# Nanobody swaps against an Activator of Hsp90 ATPase homologue 1/2-like protein

The target was an Activator of Hsp90 ATPase homologue 1/2-like C-terminal domain-containing protein from Bacteroidota.

Target sequence: MSEGKYVKQSYQFNASVADVWDALINPEKTRQYMFGCDPVTGWIPGEALDWVGAEDGITYVKGKLVQFDPPFIFSMTTYDPSAPIQDDYHVVGEYKLSHENGITTMEISQGDFSKVTNGDERFEEAKKSWKSAMEVFRKVVES

Starting nanobody, numbered sequentially: DVQLVESGGGLVQPGGSLRLSCAASESIDSNARMAWYRQGPGEQRELVAVIAFFGITYYADSVKGRFTISRDNAKNMVYLLMSNLRPEDTAVYYCNRSIGGPWGQGTQVTVSS

Predicted structure:
Amino acid sequence: MSEGKYVKQSYQFNASVADVWDALINPEKTRQYMFGCDPVTGWIPGEALDWVGAEDGITYVKGKLVQFDPPFIFSMTTYDPSAPIQDDYHVVGEYKLSHENGITTMEISQGDFSKVTNGDERFEEAKKSWKSAMEVFRKVVES
Amino acid sequence: DVQLVESGGGLVQPGGSLRLSCAASESIDSNARMAWYRQGPGEQRELVAVIAFFGITYYADSVKGRFTISRDNAKNMVYLLMSNLRPEDTAVYYCNRSIGGPWGQGTQVTVSS
Repeated sequence: MSEGKYVKQSYQFNASVADVWDALINPEKTRQYMFGCDPVTGWIPGEALDWVGAEDGITYVKGKLVQFDPPFIFSMTTYDPSAPIQDDYHVVGEYKLSHENGITTMEISQGDFSKVTNGDERFEEAKKSWKSAMEVFRKVVES
Repeated sequence: DVQLVESGGGLVQPGGSLRLSCAASESIDSNARMAWYRQGPGEQRELVAVIAFFGITYYADSVKGRFTISRDNAKNMVYLLMSNLRPEDTAVYYCNRSIGGPWGQGTQVTVSS
């Protein structure tokens, strides 16, 4: 039996929970840190949530909204619709926000990569991509 | 000012394979979007394949299952492995980071019996 494989990262921002939350859901903000992509969804748990390139119109990521509890929790399943092998299981990405003394803490979780094809490679790519995204995210919310 | 230079094209028979290369003049962020486009005789330039963030790839329907995009960040290279080539794959192939250009000279692929 293998232990699950999850990306887990924590970030603190000098910003209100409202500003951080807006950056998670607002396409004008997501484009800046999420590699040019818009979240396309009706924001109803159980329904589709796609990540679409704003300039090229390509759906890079498909999935379903899992939990949506503004302004604290946003989670979704994610998969690459172009992958040659499609798993029955899709990893879940999750943001959890908390706020104390003018500081918003965001906990990011994504997994379980042990349950997907090429999981080790995808896990390493996800770690890099989250780190890169959050460097820009900070500039977006603290400006 | 990253320059991108395509190579690896040539004349190949239907069913054959080629690997195209895109050499970058300097290091490219491993998360950067890189794409292959092609333009056939008298046709508009069309997107063929993308390699993007989170290791995600995209392929046009006409090449899905036959072409594979990949990159080697240590060598500043992006590749397009083309298999089971067809005459309609005949085109000049370009690599690019953005949708609108600028475009290099490309590399000619000709699939002919």

All structures and binding outcomes here are in silico predictions, not measurements.

## 1. F54N

F54N, in CDR2, underperformed the starting design by far in silico. The phenylalanine had rested against target A126, S129 and W130, and the mutant could not be docked reliably. A polar amide probably replaced this nonpolar contact poorly.

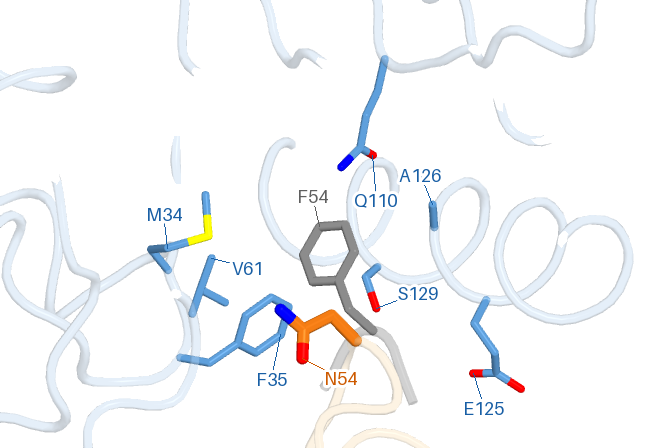
F54N overlaid on the parent's pose near target A126 and S129, with the old side chain gray, the new orange and target residues blue. The close-ups each come from a single predicted structure, whose polar contacts are dashed; the text follows the consensus of the predictions, so the two can differ.

## 2. D29P/S30P/I99R

D29P/S30P/I99R was expected to be a weaker binder. Binder D29 and S30 had made little contact, whereas I99 in CDR3 lay against target E55 and D56. Arginine might have complemented those acids and prolines might have distorted CDR1, but the mutant's pose was too uncertain to tell.

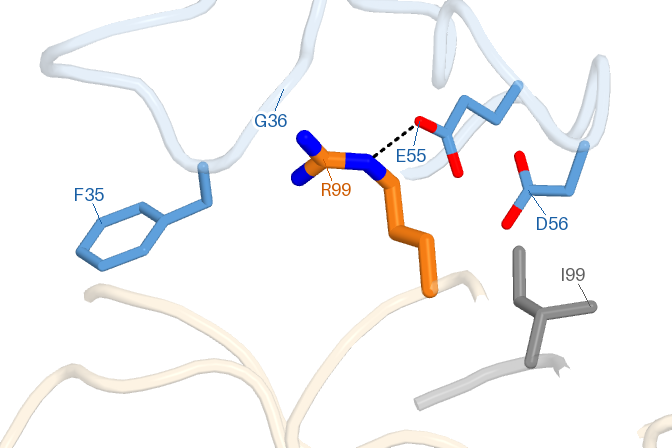
I99R beside target E55 and D56.

## 3. R33N/F53V/Y59N

In silico, R33N/F53V/Y59N underperformed severely. Binder R33 had formed a salt bridge with target D56 and a hydrogen bond to Y60, while F53 covered target F35, C37 and Y60. Binder Y59 only grazed S82. No dependable pose emerged, plausibly because charge pairing and aromatic packing were removed together.

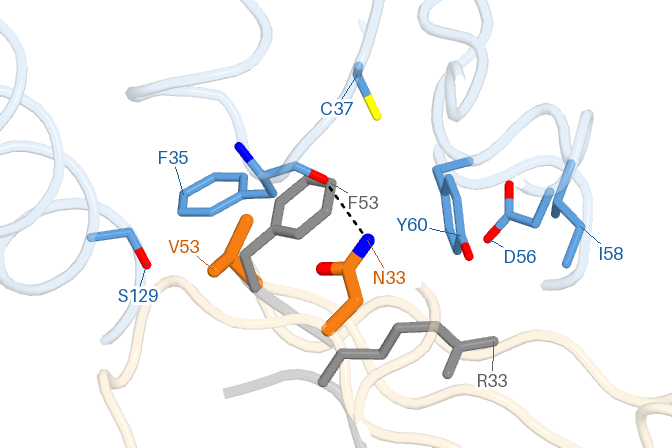
F53V and R33N near target F35, D56 and Y60.

## 4. D29N/V50A/G55R

D29N/V50A/G55R outperformed the starting design in silico and became the parent. Where glycine had scarcely reached the target, R55 formed salt bridges with the helical acids E121 and E125. Binder N29 gained a hydrogen bond to target S132, and A50 stayed against Y60.

The pose also shifted: binder S30 bonded to target S132, and N31 to the backbone of Y33 and F35, while F54 left W130. The charge pairing was a likely contributor, although the swaps were not separated.

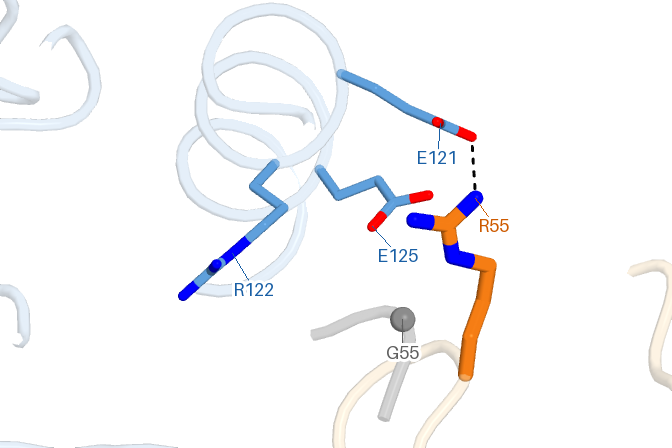
G55R with target E121, R122 and E125.

## 5. S30L

S30L, in CDR1, was predicted to bind more weakly than the parent. Serine's hydrogen bond to target S132 gave way to glancing contact with F35 and S132, and binder N31 lost its bond to S129. In this background, leucine apparently packed too loosely to compensate.

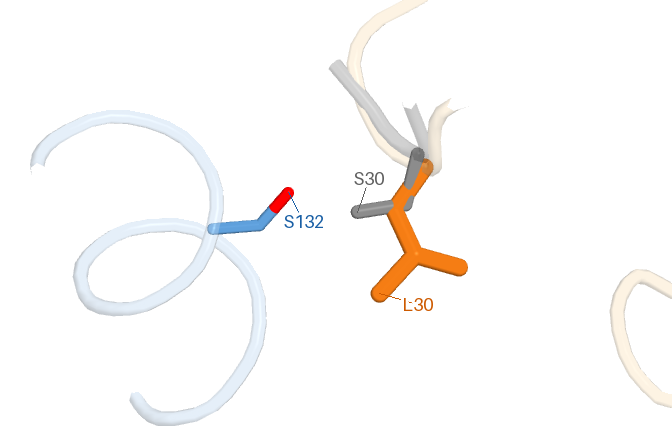
S30L next to target S132.

## 6. F54P

F54P was expected to be a stronger binder and was carried forward. Proline lay against target E125 and S129, as phenylalanine had in the parent, while binder N29 lost its bond to S132. These contacts did not explain the gain; proline may have stiffened CDR2 while keeping the position nonpolar.

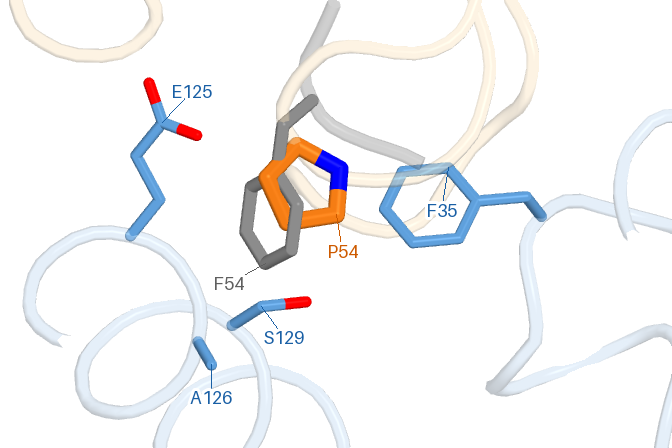
F54P near target E125 and S129.

## 7. Y58H

With Y58H, the design outperformed its parent in silico and replaced it. Both rings packed against I58 in a target loop. The smaller one may have fitted more comfortably, but the contacts revealed no cause.

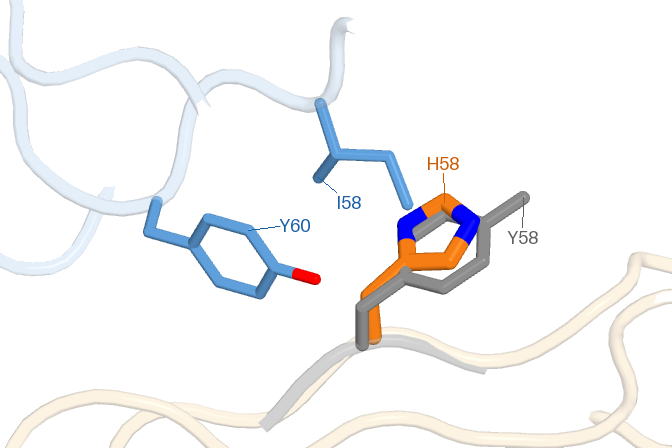
Y58H alongside target I58 and Y60.

## 8. S30L/A32V/A52I

S30L/A32V/A52I outperformed the parent in silico, and all three swaps were kept. Binder L30 traded serine's hydrogen bond for packing against target K128 and S132. I52 put a larger hydrophobic side chain on target F35 and Y60, while V32, like alanine, only brushed F35. Binder F53 moved from target M34 and F35 to E125 and S129. Fuller packing across these surfaces was a plausible explanation.

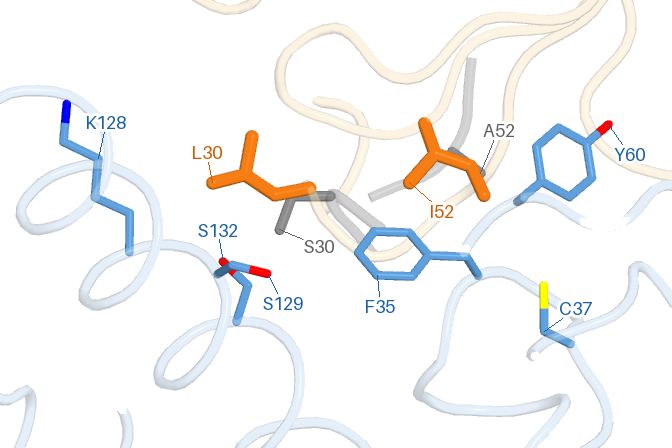
S30L and A52I with target F35, Y60, K128 and S132.

## 9. N31Y/I99V/G100E

A much weaker binder was predicted for N31Y/I99V/G100E. Tyrosine kept the backbone pairing with target F35 but lost asparagine's bond to Y33, and its packing moved from F35 and A133 toward Q32 and V136. Binder V99 preserved the contacts with target E55, whereas E100 found no stable partner. Bulk at position 31 or added negative charge near an acidic loop could have been responsible.

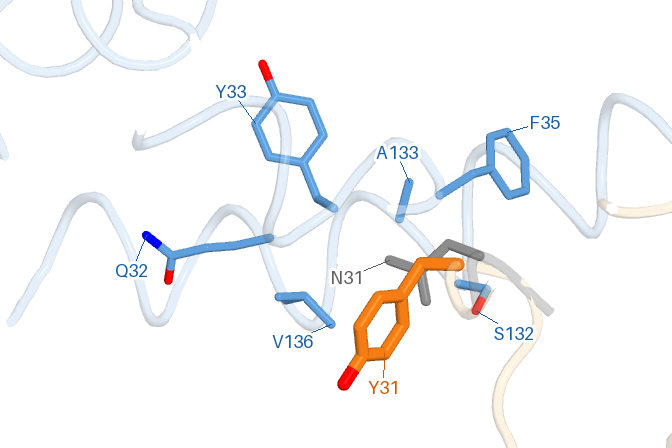
N31Y among target Q32, Y33, F35 and V136.

## 10. L30S

The reversion L30S underperformed in silico. Serine recovered its hydrogen bond to target S132 but gave up the packing on K128 and S132, and binder F53 lost contact with E125. Leucine was therefore favored here, unlike in mutant 5, suggesting that its value depended on the intervening swaps.

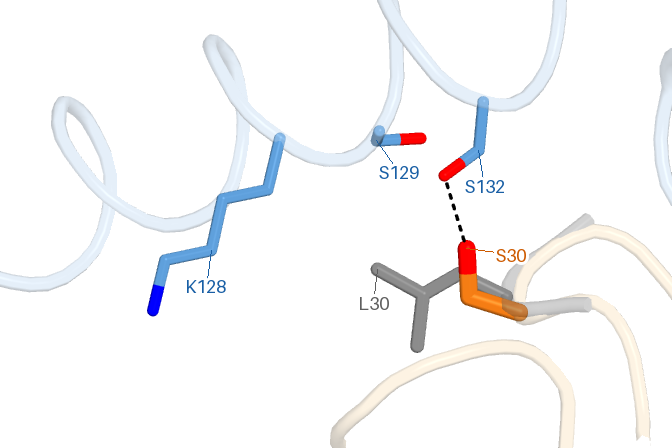
L30S near target K128 and S132.

## 11. I56Y

I56Y, in CDR2, was expected to bind far more weakly. Isoleucine had packed on target Y60 and D80; tyrosine kept D80 but exchanged Y60 for V61. The long ring probably could not occupy the space beside Y60 that suited a compact, branched side chain.

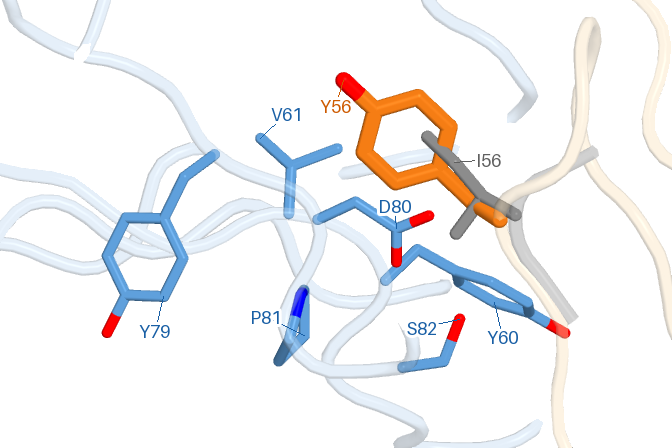
I56Y beside target Y60, V61 and D80.

## 12. R55W

R55W underperformed the parent by a wide margin in silico. Tryptophan lay against target R122 and could not replace the salt bridges to E121 and E125, while binder F53 slipped from E125 back to F35. This single swap supported the inference that positive charge mattered at position 55.

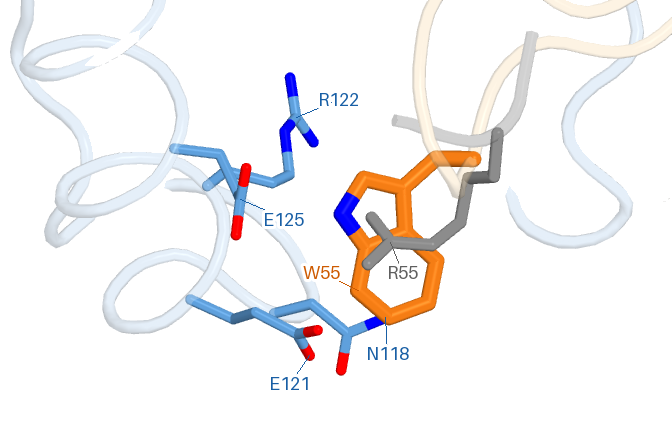
R55W with target E121, R122 and E125.

## 13. N29S

N29S performed on a par with the parent in silico and was not adopted. Asparagine had only skimmed target S132, E135 and V136. Serine gained a hydrogen bond to S132, but binder N31 lost packing on F35, perhaps cancelling any benefit.

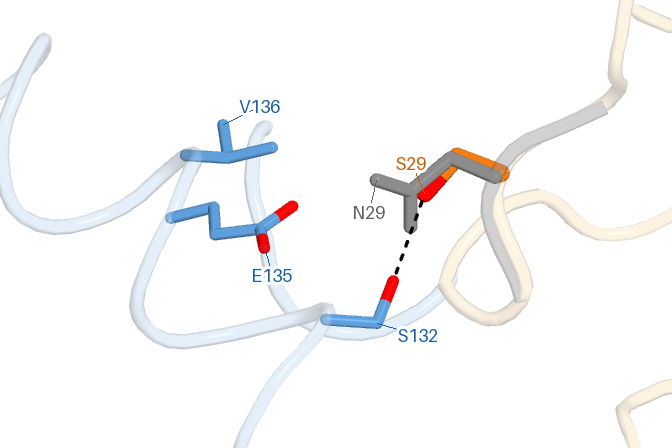
N29S near target S132, E135 and V136.

## 14. N31S

Predicted binding was essentially unchanged by N31S, so the parent was retained. Serine lost the side-chain bond to target Y33 and the packing on F35, yet still touched Y33 and A133 and paired with the F35 backbone. Binder N29 gained contacts with S132. Asparagine's own hydrogen bond thus appeared replaceable.

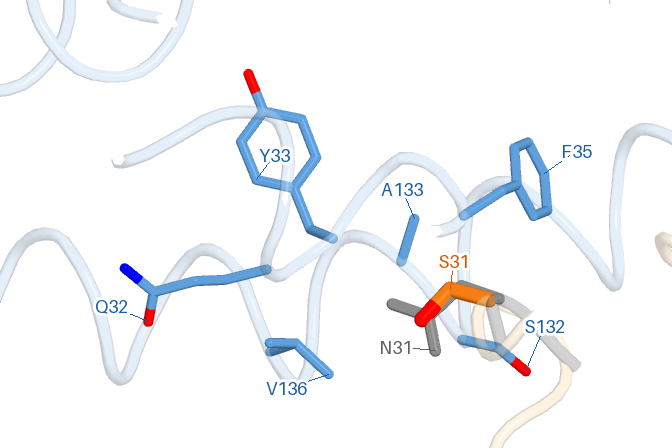
N31S beside target Y33, F35 and A133.

## 15. A50S/F53N/R55E

A50S/F53N/R55E was expected to be a far weaker binder. S50 added a hydrogen bond to target Y60, but N53 lost phenylalanine's packing on E125 and S129. Glutamate at position 55 replaced the salt bridges with a like charge near target E121. Repulsion and lost packing probably outweighed the new bond, though their shares were unresolved.

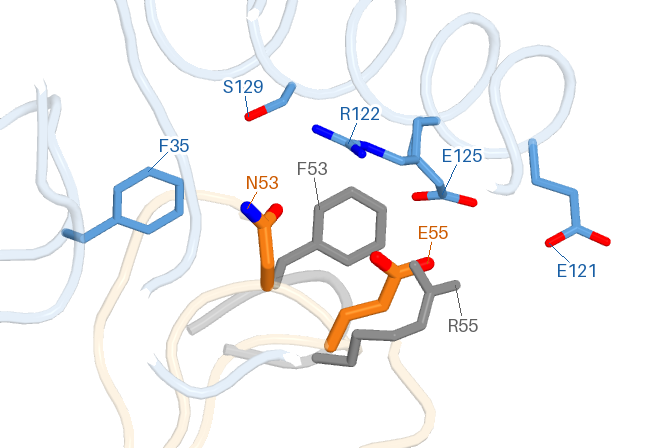
R55E and F53N near target E121, E125 and S129.

## 16. N31L/R33Q/I52T

N31L/R33Q/I52T heavily underperformed in silico. The swaps removed the amide that bonded to target Y33, the charge that paired with D56, and some of the hydrophobic bulk on F35 and Y60. No trustworthy pose remained. As in mutant 3, R33 was lost alongside other changes, so its importance could only be inferred.

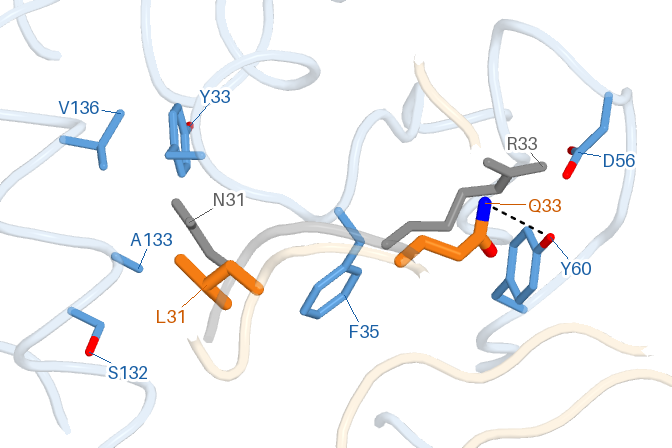
N31L and R33Q near target Y33, F35, D56 and Y60.

## The resulting design

Mutant 8 was the best overall, carrying D29N/S30L/A32V/V50A/A52I/F54P/G55R/Y58H. It had a confidently modelled interface and was expected to be a much stronger binder than the starting design.

Its sequence: DVQLVESGGGLVQPGGSLRLSCAASESINLNVRMAWYRQGPGEQRELVAAIIFPRITHYADSVKGRFTISRDNAKNMVYLLMSNLRPEDTAVYYCNRSIGGPWGQGTQVTVSS

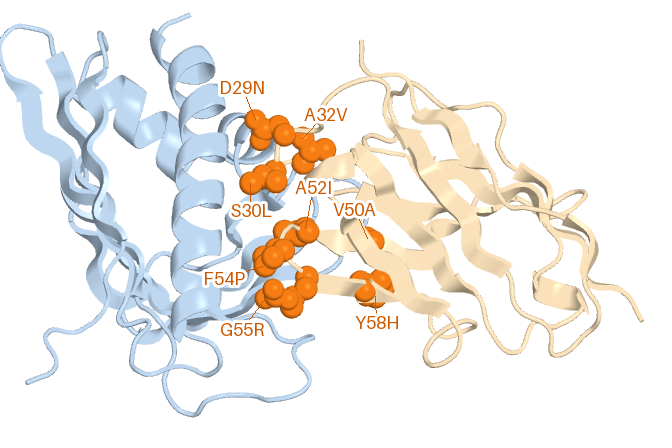
The final complex, with the target pale blue, the binder pale orange and side chains that differ from the start as orange spheres.

## What the predictions favor

The predictions favored positive charge facing the target's acidic patches: binder R55 at E121 and E125 and, less directly tested, R33 at D56. They also favored hydrophobic cover of target F35 and Y60 by binder A50, I52 and I56, with F53 and a nonpolar residue at 54, preferably proline, against the helix bearing E125 and S129.

Histidine was preferred to tyrosine at binder position 58, and leucine to serine at 30 only in the later background. Small polar residues served at 29 and 31, the latter pairing with the target F35 backbone. Binder T57 held target S82, while S98 and I99 held target E55.

The predictions argued against tryptophan at binder position 55, tyrosine at 56 and asparagine at 54. Combined swaps also cast doubt on an acid at 55, larger side chains at 31, and replacing R33 or F53.